Student: The target is a YARHG domain-containing protein from Treponema.

Target sequence: MSSFPSFSIYPEFINYNFRQGLKVYSTDSNEWQFYYYDRIQQKYVQDENATSEELEQIHGSPDFFAEAGIDYTKLERPLLPADLEDFSKAALRIWRNAVYARHGRTFKSEDLQALFNEYAWYKPDNEYTDDKLTDIDRANIKLIQEFEQK

Starting minibinder: SLKEIRKELFNIEIALIILIALLRQEKRRGGKMSPEEIDMLIELTKKAIKIVKEEIKRVKEEMKKEQ

A model of the two together, with the target as the first chain:
Amino acid sequence: MSSFPSFSIYPEFINYNFRQGLKVYSTDSNEWQFYYYDRIQQKYVQDENATSEELEQIHGSPDFFAEAGIDYTKLERPLLPADLEDFSKAALRIWRNAVYARHGRTFKSEDLQALFNEYAWYKPDNEYTDDKLTDIDRANIKLIQEFEQK
Amino acid sequence: SLKEIRKELFNIEIALIILIALLRQEKRRGGKMSPEEIDMLIELTKKAIKIVKEEIKRVKEEMKKEQ
């Protein structure tokens, strides 16, 4: 019984050989492949001249959430009121929940779960409990909540 | 006031960022919208975020002039 071919779950969109297309890893051949849209054939076709070694070194643009998403690194240290004074209530809600997300809490709210799933640092933990929170975390949550209630 | 305008622009930016996350989740689920429709909405949303971020920058600069 033959196996079905498969590709990586996360293809990269790159520029190669003056074309925009998809860099994928084929598990059948154990090599990188490049596919682009051929307007004459009206389908994606493989660029058979692209070598796996060349493609391995080419990376696409950074993902939106890696570059343009919200930066939560301030949560590693105690927040000051000045850090929060310009935040909207929507931002305060997201930052309060990011304190929990940094420890792997999962969320019933679809918007929060979808948001944090986009960040590489987010590692959902089915065994999460509030005992994972540090004193810094608890102080930050308290300060953010005070600003949310204003 | 300029401070209130900045906060509302920040609300809008946050909502648009969340919208991108929800659209990417919907694309992975394979819901009723085609992948092409979802990709178009994501790109429009990214453009809207850029516009909102530029407007926040302008409001912040205007607030400095009032100091």
């Amino acid at each position: 019984m033959s196996s079905f071919p498969s590709f990586s779950i996360y293809p990269e969109f790159i520029n190669y050989n003056f074309r925009q297309g998809l860099k994928v890893y084929s598990t059948d051949s154990n090599e990188w492949q490049f596919y682009y849209y051929d307007r004459i054939q009206q389908k994606y076709v493989q660029d058979e001249n692209a070598t796996s070694e060349e493609l391995e070194q080419i990376h696409g643009s950074p993902d939106f959430f890696a570059e343009a998403g919200i930066d939560y690194t301030k949560l590693e240290r105690p927040l000051l009121p000045a850090d929060l004074e310009d935040f909207s209530k929507a931002a305060l809600r997201i930052w309060r929940n990011a304190v929990y997300a940094r420890h792997g809490r999962t969320f019933k709210s679809e918007d929060l779960q979808a948001l944090f799933n986009e960040y590489a640092w987010y590692k959902p933990d089915n065994e999460y409990t509030d005992d994972k929170l540090t004193d810094i975390d608890r102080a930050n949550i308290k300060l953010i909540q005070e600003f949310e209630q204003k | 006031s300029l401070k209130e305008i900045r906060k509302e622009l920040f609300n809008i930016e946050i909502a648009l960022i969340i919208l991108i996350a929800l659209l990417r989740q919907e694309k992975r689920r394979g819901g009723k919208m085609s992948p092409e429709e979802i990709d178009m909405l994501i790109e429009l949303t990214k453009k809207a975020i850029k516009i909102v971020k530029e407007e926040i920058k302008r409001v912040k600069e205007e607030m400095k002039k009032e100091q």

Nothing here is measured: all structures and effects on binding are computed predictions.

For the first step, is the binder's Ile18His variant predicted to bind better, worse or the same as the starting design?

Tutor: Much worse. Ile18, on the binder's first helix, rests against the target's Ile94 and Asp111. With histidine, no reliable binding arrangement emerges. A polar ring probably suits this partly greasy spot poorly.

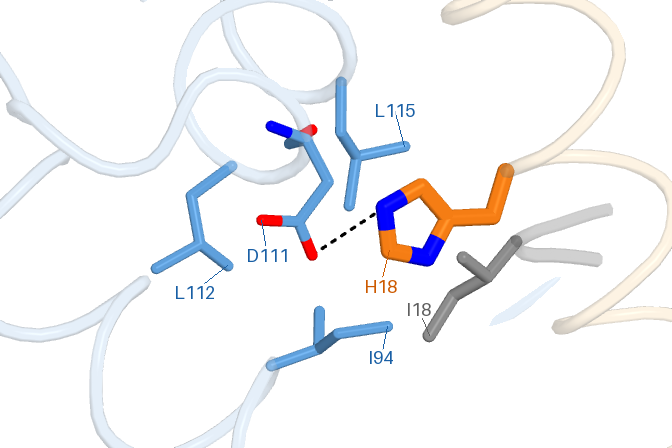
Ile18His near target Ile94, Asp111 and Leu115, with the old side chain gray, the new one orange and target residues blue. Here and below, any dashes link polar atoms that lie close in one sampled model; the text counts only contacts that most of the models share.

Student: What does Arg24His do to the binder's predicted affinity?

Tutor: Lowers it sharply, leaving the placement uncertain. Arg24 forms salt bridges with the target's Asp63 and Glu118 and lies against its Phe65. Histidine is shorter and mostly uncharged, so it probably cannot bridge those acids.

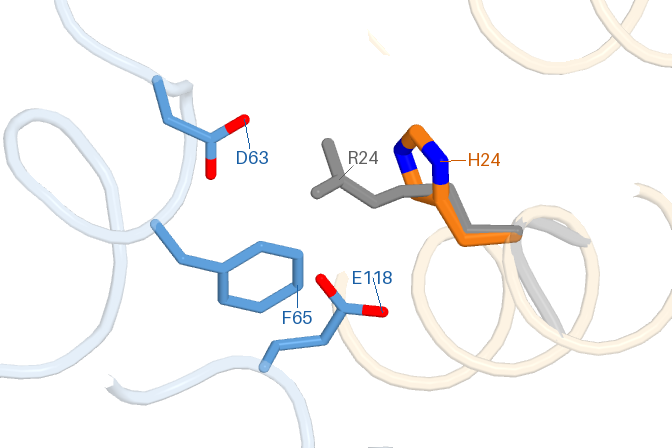
Arg24His laid onto the earlier pose, with target Asp63, Phe65 and Glu118.

Student: Is complex formation predicted to be favored or disfavored by Ile18Val?

Tutor: Neither, so the starting design remains the running best. Valine keeps the contact with the target's Asp111 but loses Ile94. That contact appears dispensable, provided the side chain stays branched and nonpolar.

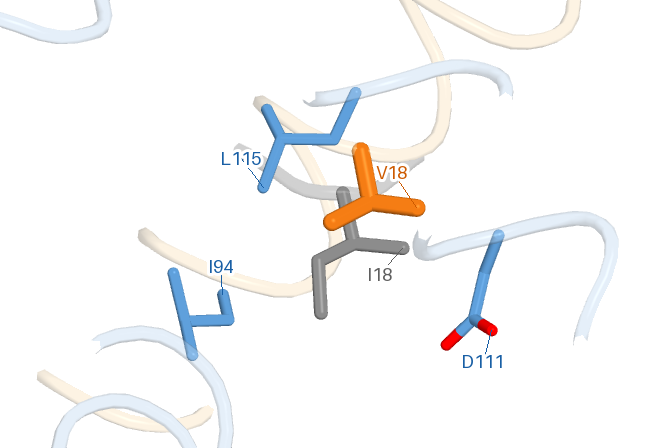
Ile18Val with target Ile94, Asp111 and Leu115.

Student: Should Ile17His be considered a gain-of-binding variant?

Tutor: No, it loses predicted binding. Ile17 sits against a hydrophobic patch formed by the target's Phe64, Phe65 and Ile70. Histidine gives that up and merely grazes target Gly60 as the binder shifts. The patch seems to prefer an aliphatic partner.

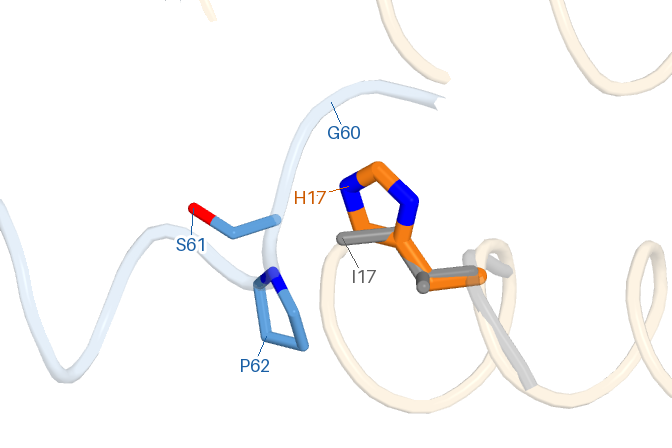
Ile17His, with the old binder laid onto the new pose, near target Gly60, Ser61 and Pro62.

Student: Does Ala21Gln push the modelled affinity up or down?

Tutor: Far down. Ala21, further along the first helix, meets the target's helical Ala114, and the variant finds no convincing fit. Two alanines in contact suggest a close approach, with little room for glutamine.

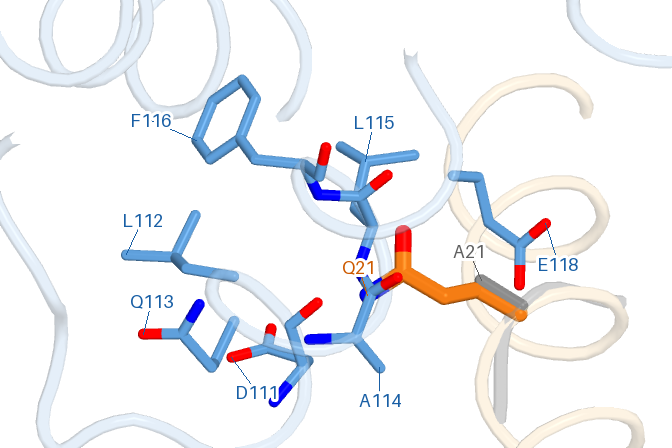
Ala21Gln laid onto the earlier pose, near target Ala114, Leu115 and Glu118.

Student: What happens to binding if we go with Ala21Gly?

Tutor: It is predicted to get much weaker, again without a dependable arrangement. Glycine removes the methyl group that touches target Ala114, and it tends to destabilize helices. Either effect could matter, so smallness alone is not enough.

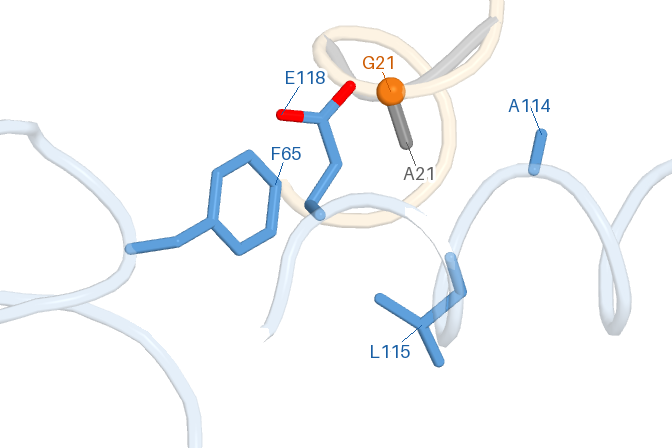
Ala21Gly laid onto the earlier pose, near target Phe65, Ala114 and Leu115.

Student: Is Arg6His better, worse or the same as the running best?

Tutor: About the same in predicted binding, so it is not kept. Arg6, near the start of the first helix, forms a salt bridge with Asp86 in a target loop, which histidine only brushes. Either that bridge contributes little, or a new one between binder Lys53 and target Glu67 compensates.

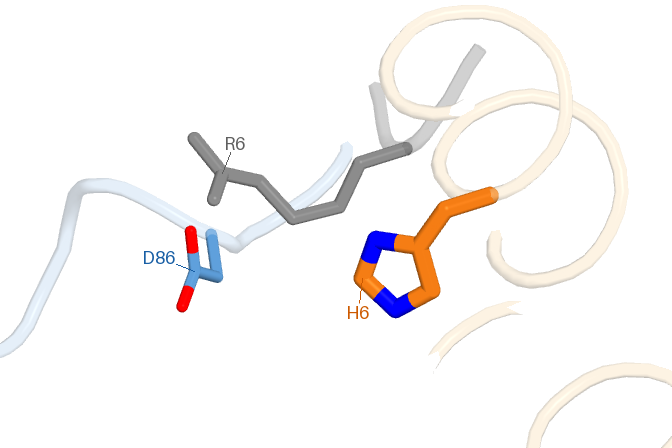
Arg6His beside target Asp86.

Student: What does Ala21Arg do to the expected affinity?

Tutor: Lowers it greatly, with no trustworthy complex. The long, charged side chain presumably cannot fit where alanine meets target Ala114. Together with glutamine and glycine, this suggests a gap sized for a methyl group.

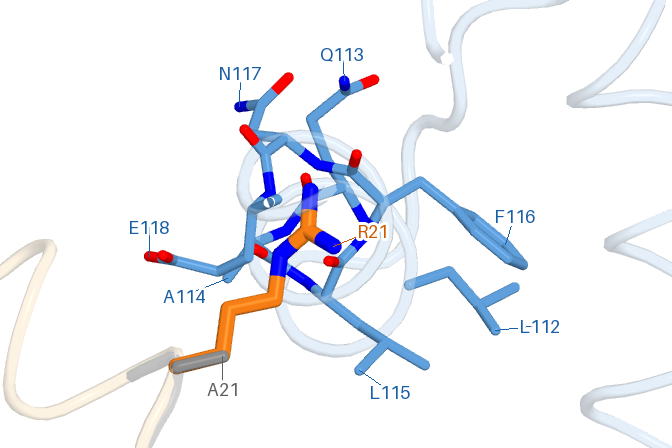
Ala21Arg laid onto the earlier pose, near target Ala114, Asn117 and Glu118.

Student: Is complex formation favored or disfavored by Ile14Trp?

Tutor: Favored in the prediction, and this becomes the running best. Ile14, on the first helix, touches the target's Ile70, Ala90 and Ala91. Tryptophan keeps those and also reaches Ala68, Ile94 and Leu115, while binder Ile18 picks up Leu115 too. The broad ring probably fills a hydrophobic hollow that isoleucine leaves partly empty. The gain comes even though binder Arg6 lets go of target Asp86, and binder Phe10 of target Phe87.

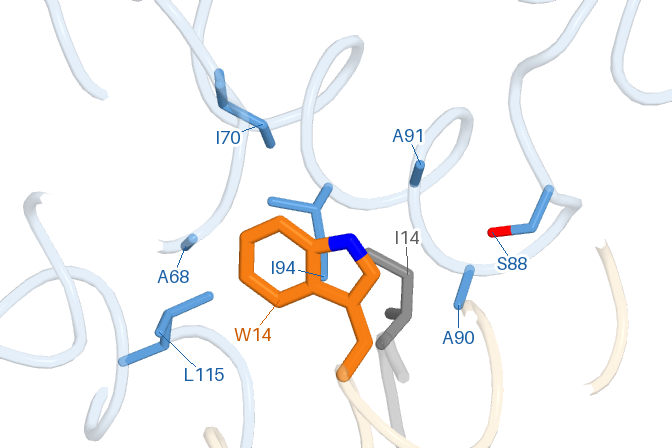
Ile14Trp among target Ala68, Ile70, Ala90, Ala91, Ile94 and Leu115.

Student: Should Lys7Met be considered a gain-of-binding variant?

Tutor: Yes, it gains predicted binding and joins Trp14 in the running best. Lys7 lies along the target's loop at Asp86 and Ser88 and hydrogen-bonds to the backbone of its Glu85. Methionine keeps the packing without the hydrogen bond. The contacts don't explain the gain, though an uncharged chain may be easier to shield from water.

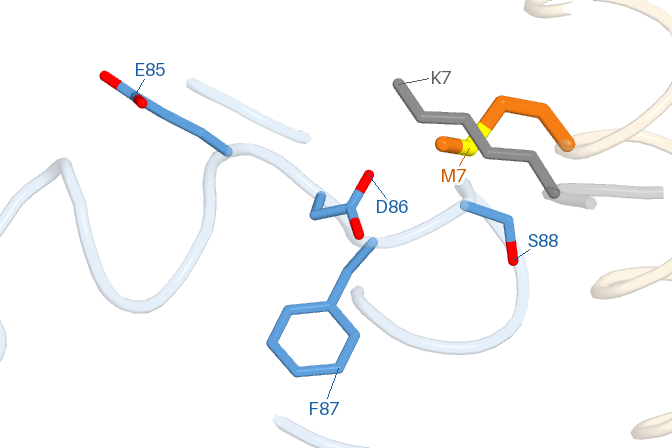
Lys7Met along target Glu85, Asp86, Phe87 and Ser88.

Student: Does Phe10Met push the predicted affinity up or down?

Tutor: Neither direction, it seems, so Phe10 stays. In this design it only skims the target's Ser88. Methionine lightly touches Asp86, Phe87 and Ser88 in the same loop, and binder Met7 gains contact with Phe87. Trading one loose hydrophobic fit for another apparently changes little.

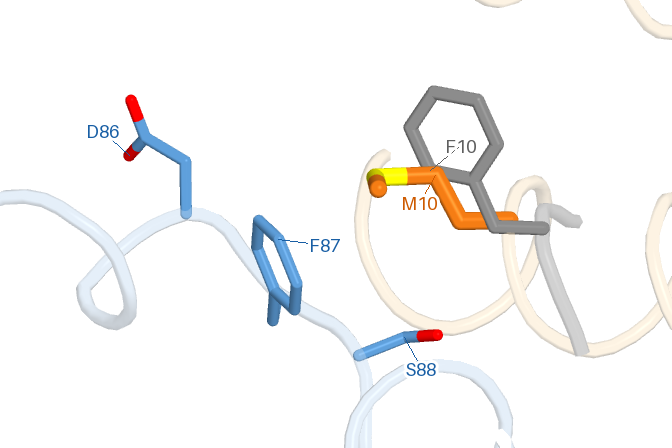
Phe10Met near target Asp86, Phe87 and Ser88.

Student: What happens to binding if we go with Leu22Phe?

Tutor: It is predicted to improve, so Phe22 is carried forward with Met7 and Trp14. Leu22 leans on the target's Glu110 and Ala114, and the larger ring adds Asp111, perhaps covering that helix more fully. The binder also shifts: its Arg24 regains target Asp63 and Phe65, while its Gln25 loses a hydrogen bond to Glu110. Some of the benefit may come from this repositioning.

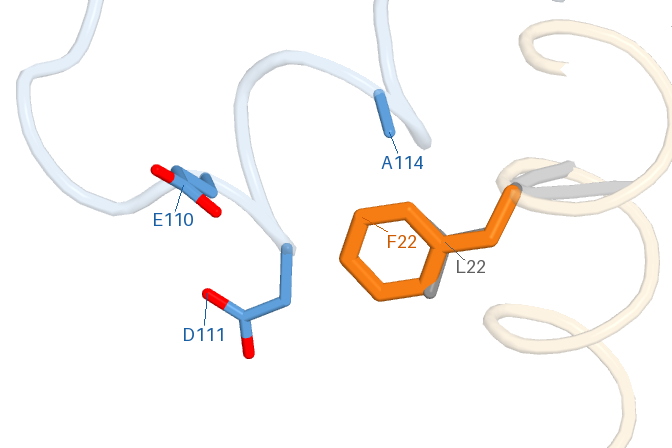
Leu22Phe, with the old binder laid onto the new pose, against target Glu110, Asp111 and Ala114.

Student: Is Arg24Gln expected to bind better, worse or the same as the running best?

Tutor: Far worse, with no clear placement on the target. Glutamine can hydrogen-bond, but it cannot replace Arg24's salt bridges to target Asp63 and Glu118. As with histidine, the likely problem is lost charge and reach.

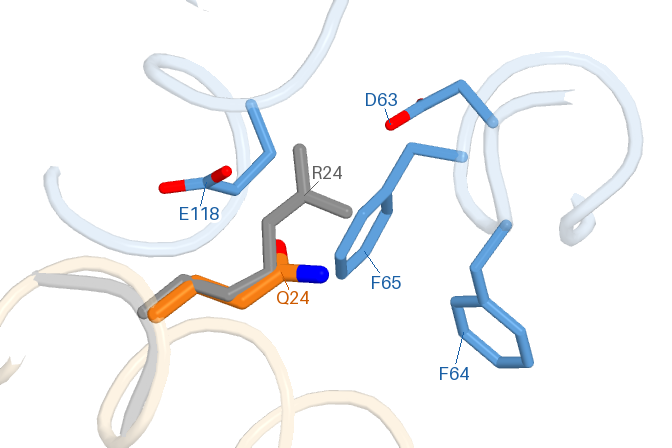
Arg24Gln laid onto the earlier pose, with target Asp63, Phe65 and Glu118.

Student: What does Trp14Ile do to the modelled affinity?

Tutor: Lowers it steeply, so Trp14 stays. Isoleucine retains the target's Ala90 and Ala91 but gives up Gly69, Ile70, Ile94 and Leu115. The binder moves, and its Arg24 loses the bridge to target Asp63. Tryptophan seems both to fill the hollow and to hold the helix in position.

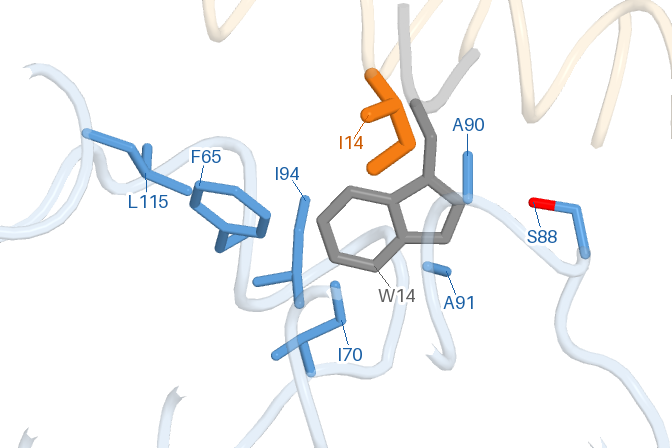
Trp14Ile with target Ile70, Ala90, Ala91, Ile94 and Leu115.

Student: With Phe22 now present, is complex formation favored or disfavored by Phe10Met?

Tutor: Neither, as predicted before, and it is not adopted. Phe10 makes only glancing contact with the target's Asp86 and Ser88. Methionine settles against its Phe87, as does binder Met7, but the extra contact brings no clear benefit.

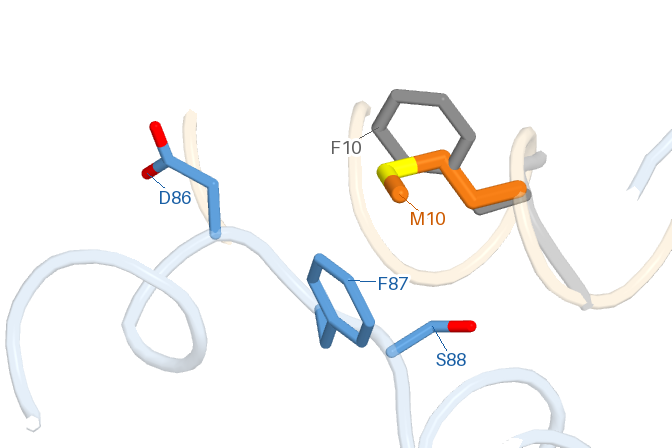
Phe10Met beside target Asp86, Phe87 and Ser88.

Student: Should Glu13Met be considered a gain-of-binding variant?

Tutor: No, it loses a great deal of predicted binding. Neither glutamate nor methionine at this first-helix position makes lasting contact with the target, so the contacts offer no explanation. Glu13 might support the binder's own fold, but that is a guess.

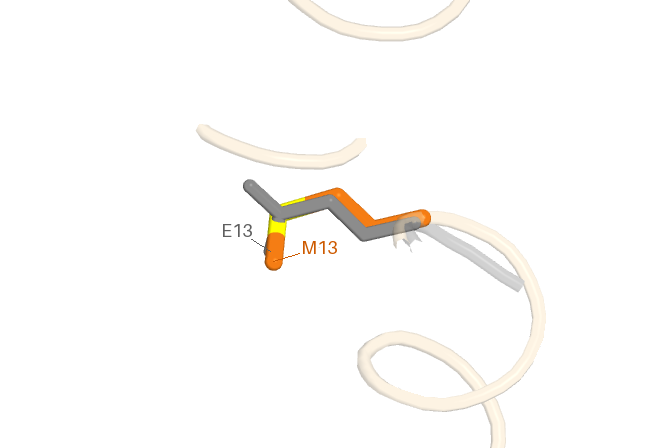
Glu13Met, with the old binder laid onto the new pose and no target residue close enough to draw.

Student: Does Ile17Phe push the expected affinity up or down?

Tutor: Far down, and no credible complex forms. Ile17 nestles against the target's Phe64 and Phe65. Phenylalanine is hydrophobic too, but both it and histidine fare badly here, suggesting that a flat ring is the wrong shape for this space.

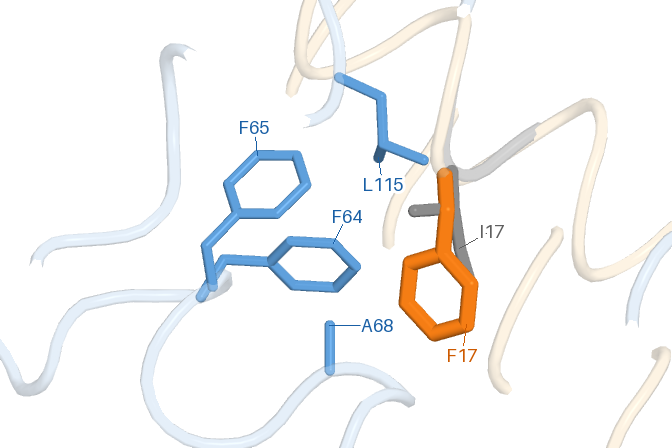
Ile17Phe laid onto the earlier pose, near target Phe64, Phe65, Ala68 and Leu115.

Student: Which design is best overall?

Tutor: The one carrying Lys7Met, Ile14Trp and Leu22Phe. It is predicted to bind far better than the start, with a confidently modelled interface.

Its sequence is: SLKEIRMELFNIEWALIILIAFLRQEKRRGGKMSPEEIDMLIELTKKAIKIVKEEIKRVKEEMKKEQ

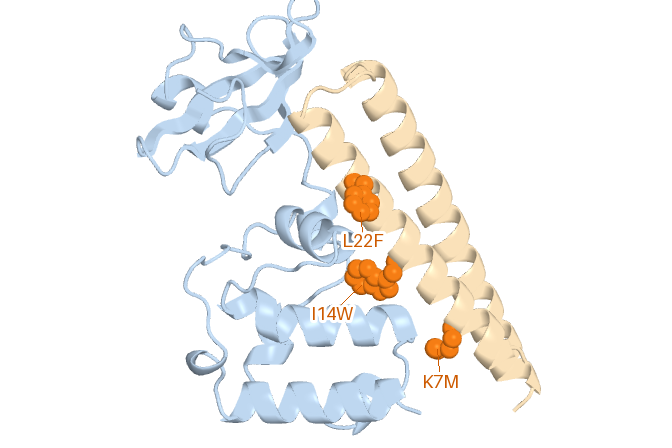
The final complex, with the target pale blue, the binder pale orange and side chains that differ from the start as orange spheres.

Student: What does this target want from a binder?

Tutor: The predictions favor a helix with closely matched side chains along one face. Binder position 14 wants tryptophan's bulk among the target's Ile70, Ala90, Ala91, Ile94 and Leu115. Position 17 suits isoleucine against target Phe64 and Phe65, and position 18 takes isoleucine or valine. Position 21 needs alanine opposite target Ala114, while position 24 needs arginine's reach and charge for target Asp63 and Glu118.

Phenylalanine at 22 and methionine at 7 add predicted binding, and positions 6 and 10 tolerate the mutations tried. In the final model, binder Asn11 also hydrogen-bonds to target Ser88 and the backbone of Ala90, Arg28 pairs with target Glu118, and Ile20 and the second helix's Lys46 and Ile49 cover target Phe64, though none is tested by mutation.

The predictions argue against rings at 17, histidine at 18, growing or shrinking Ala21, removing the charge at 24, and assuming that a residue like Glu13 is free to change because it does not touch the target.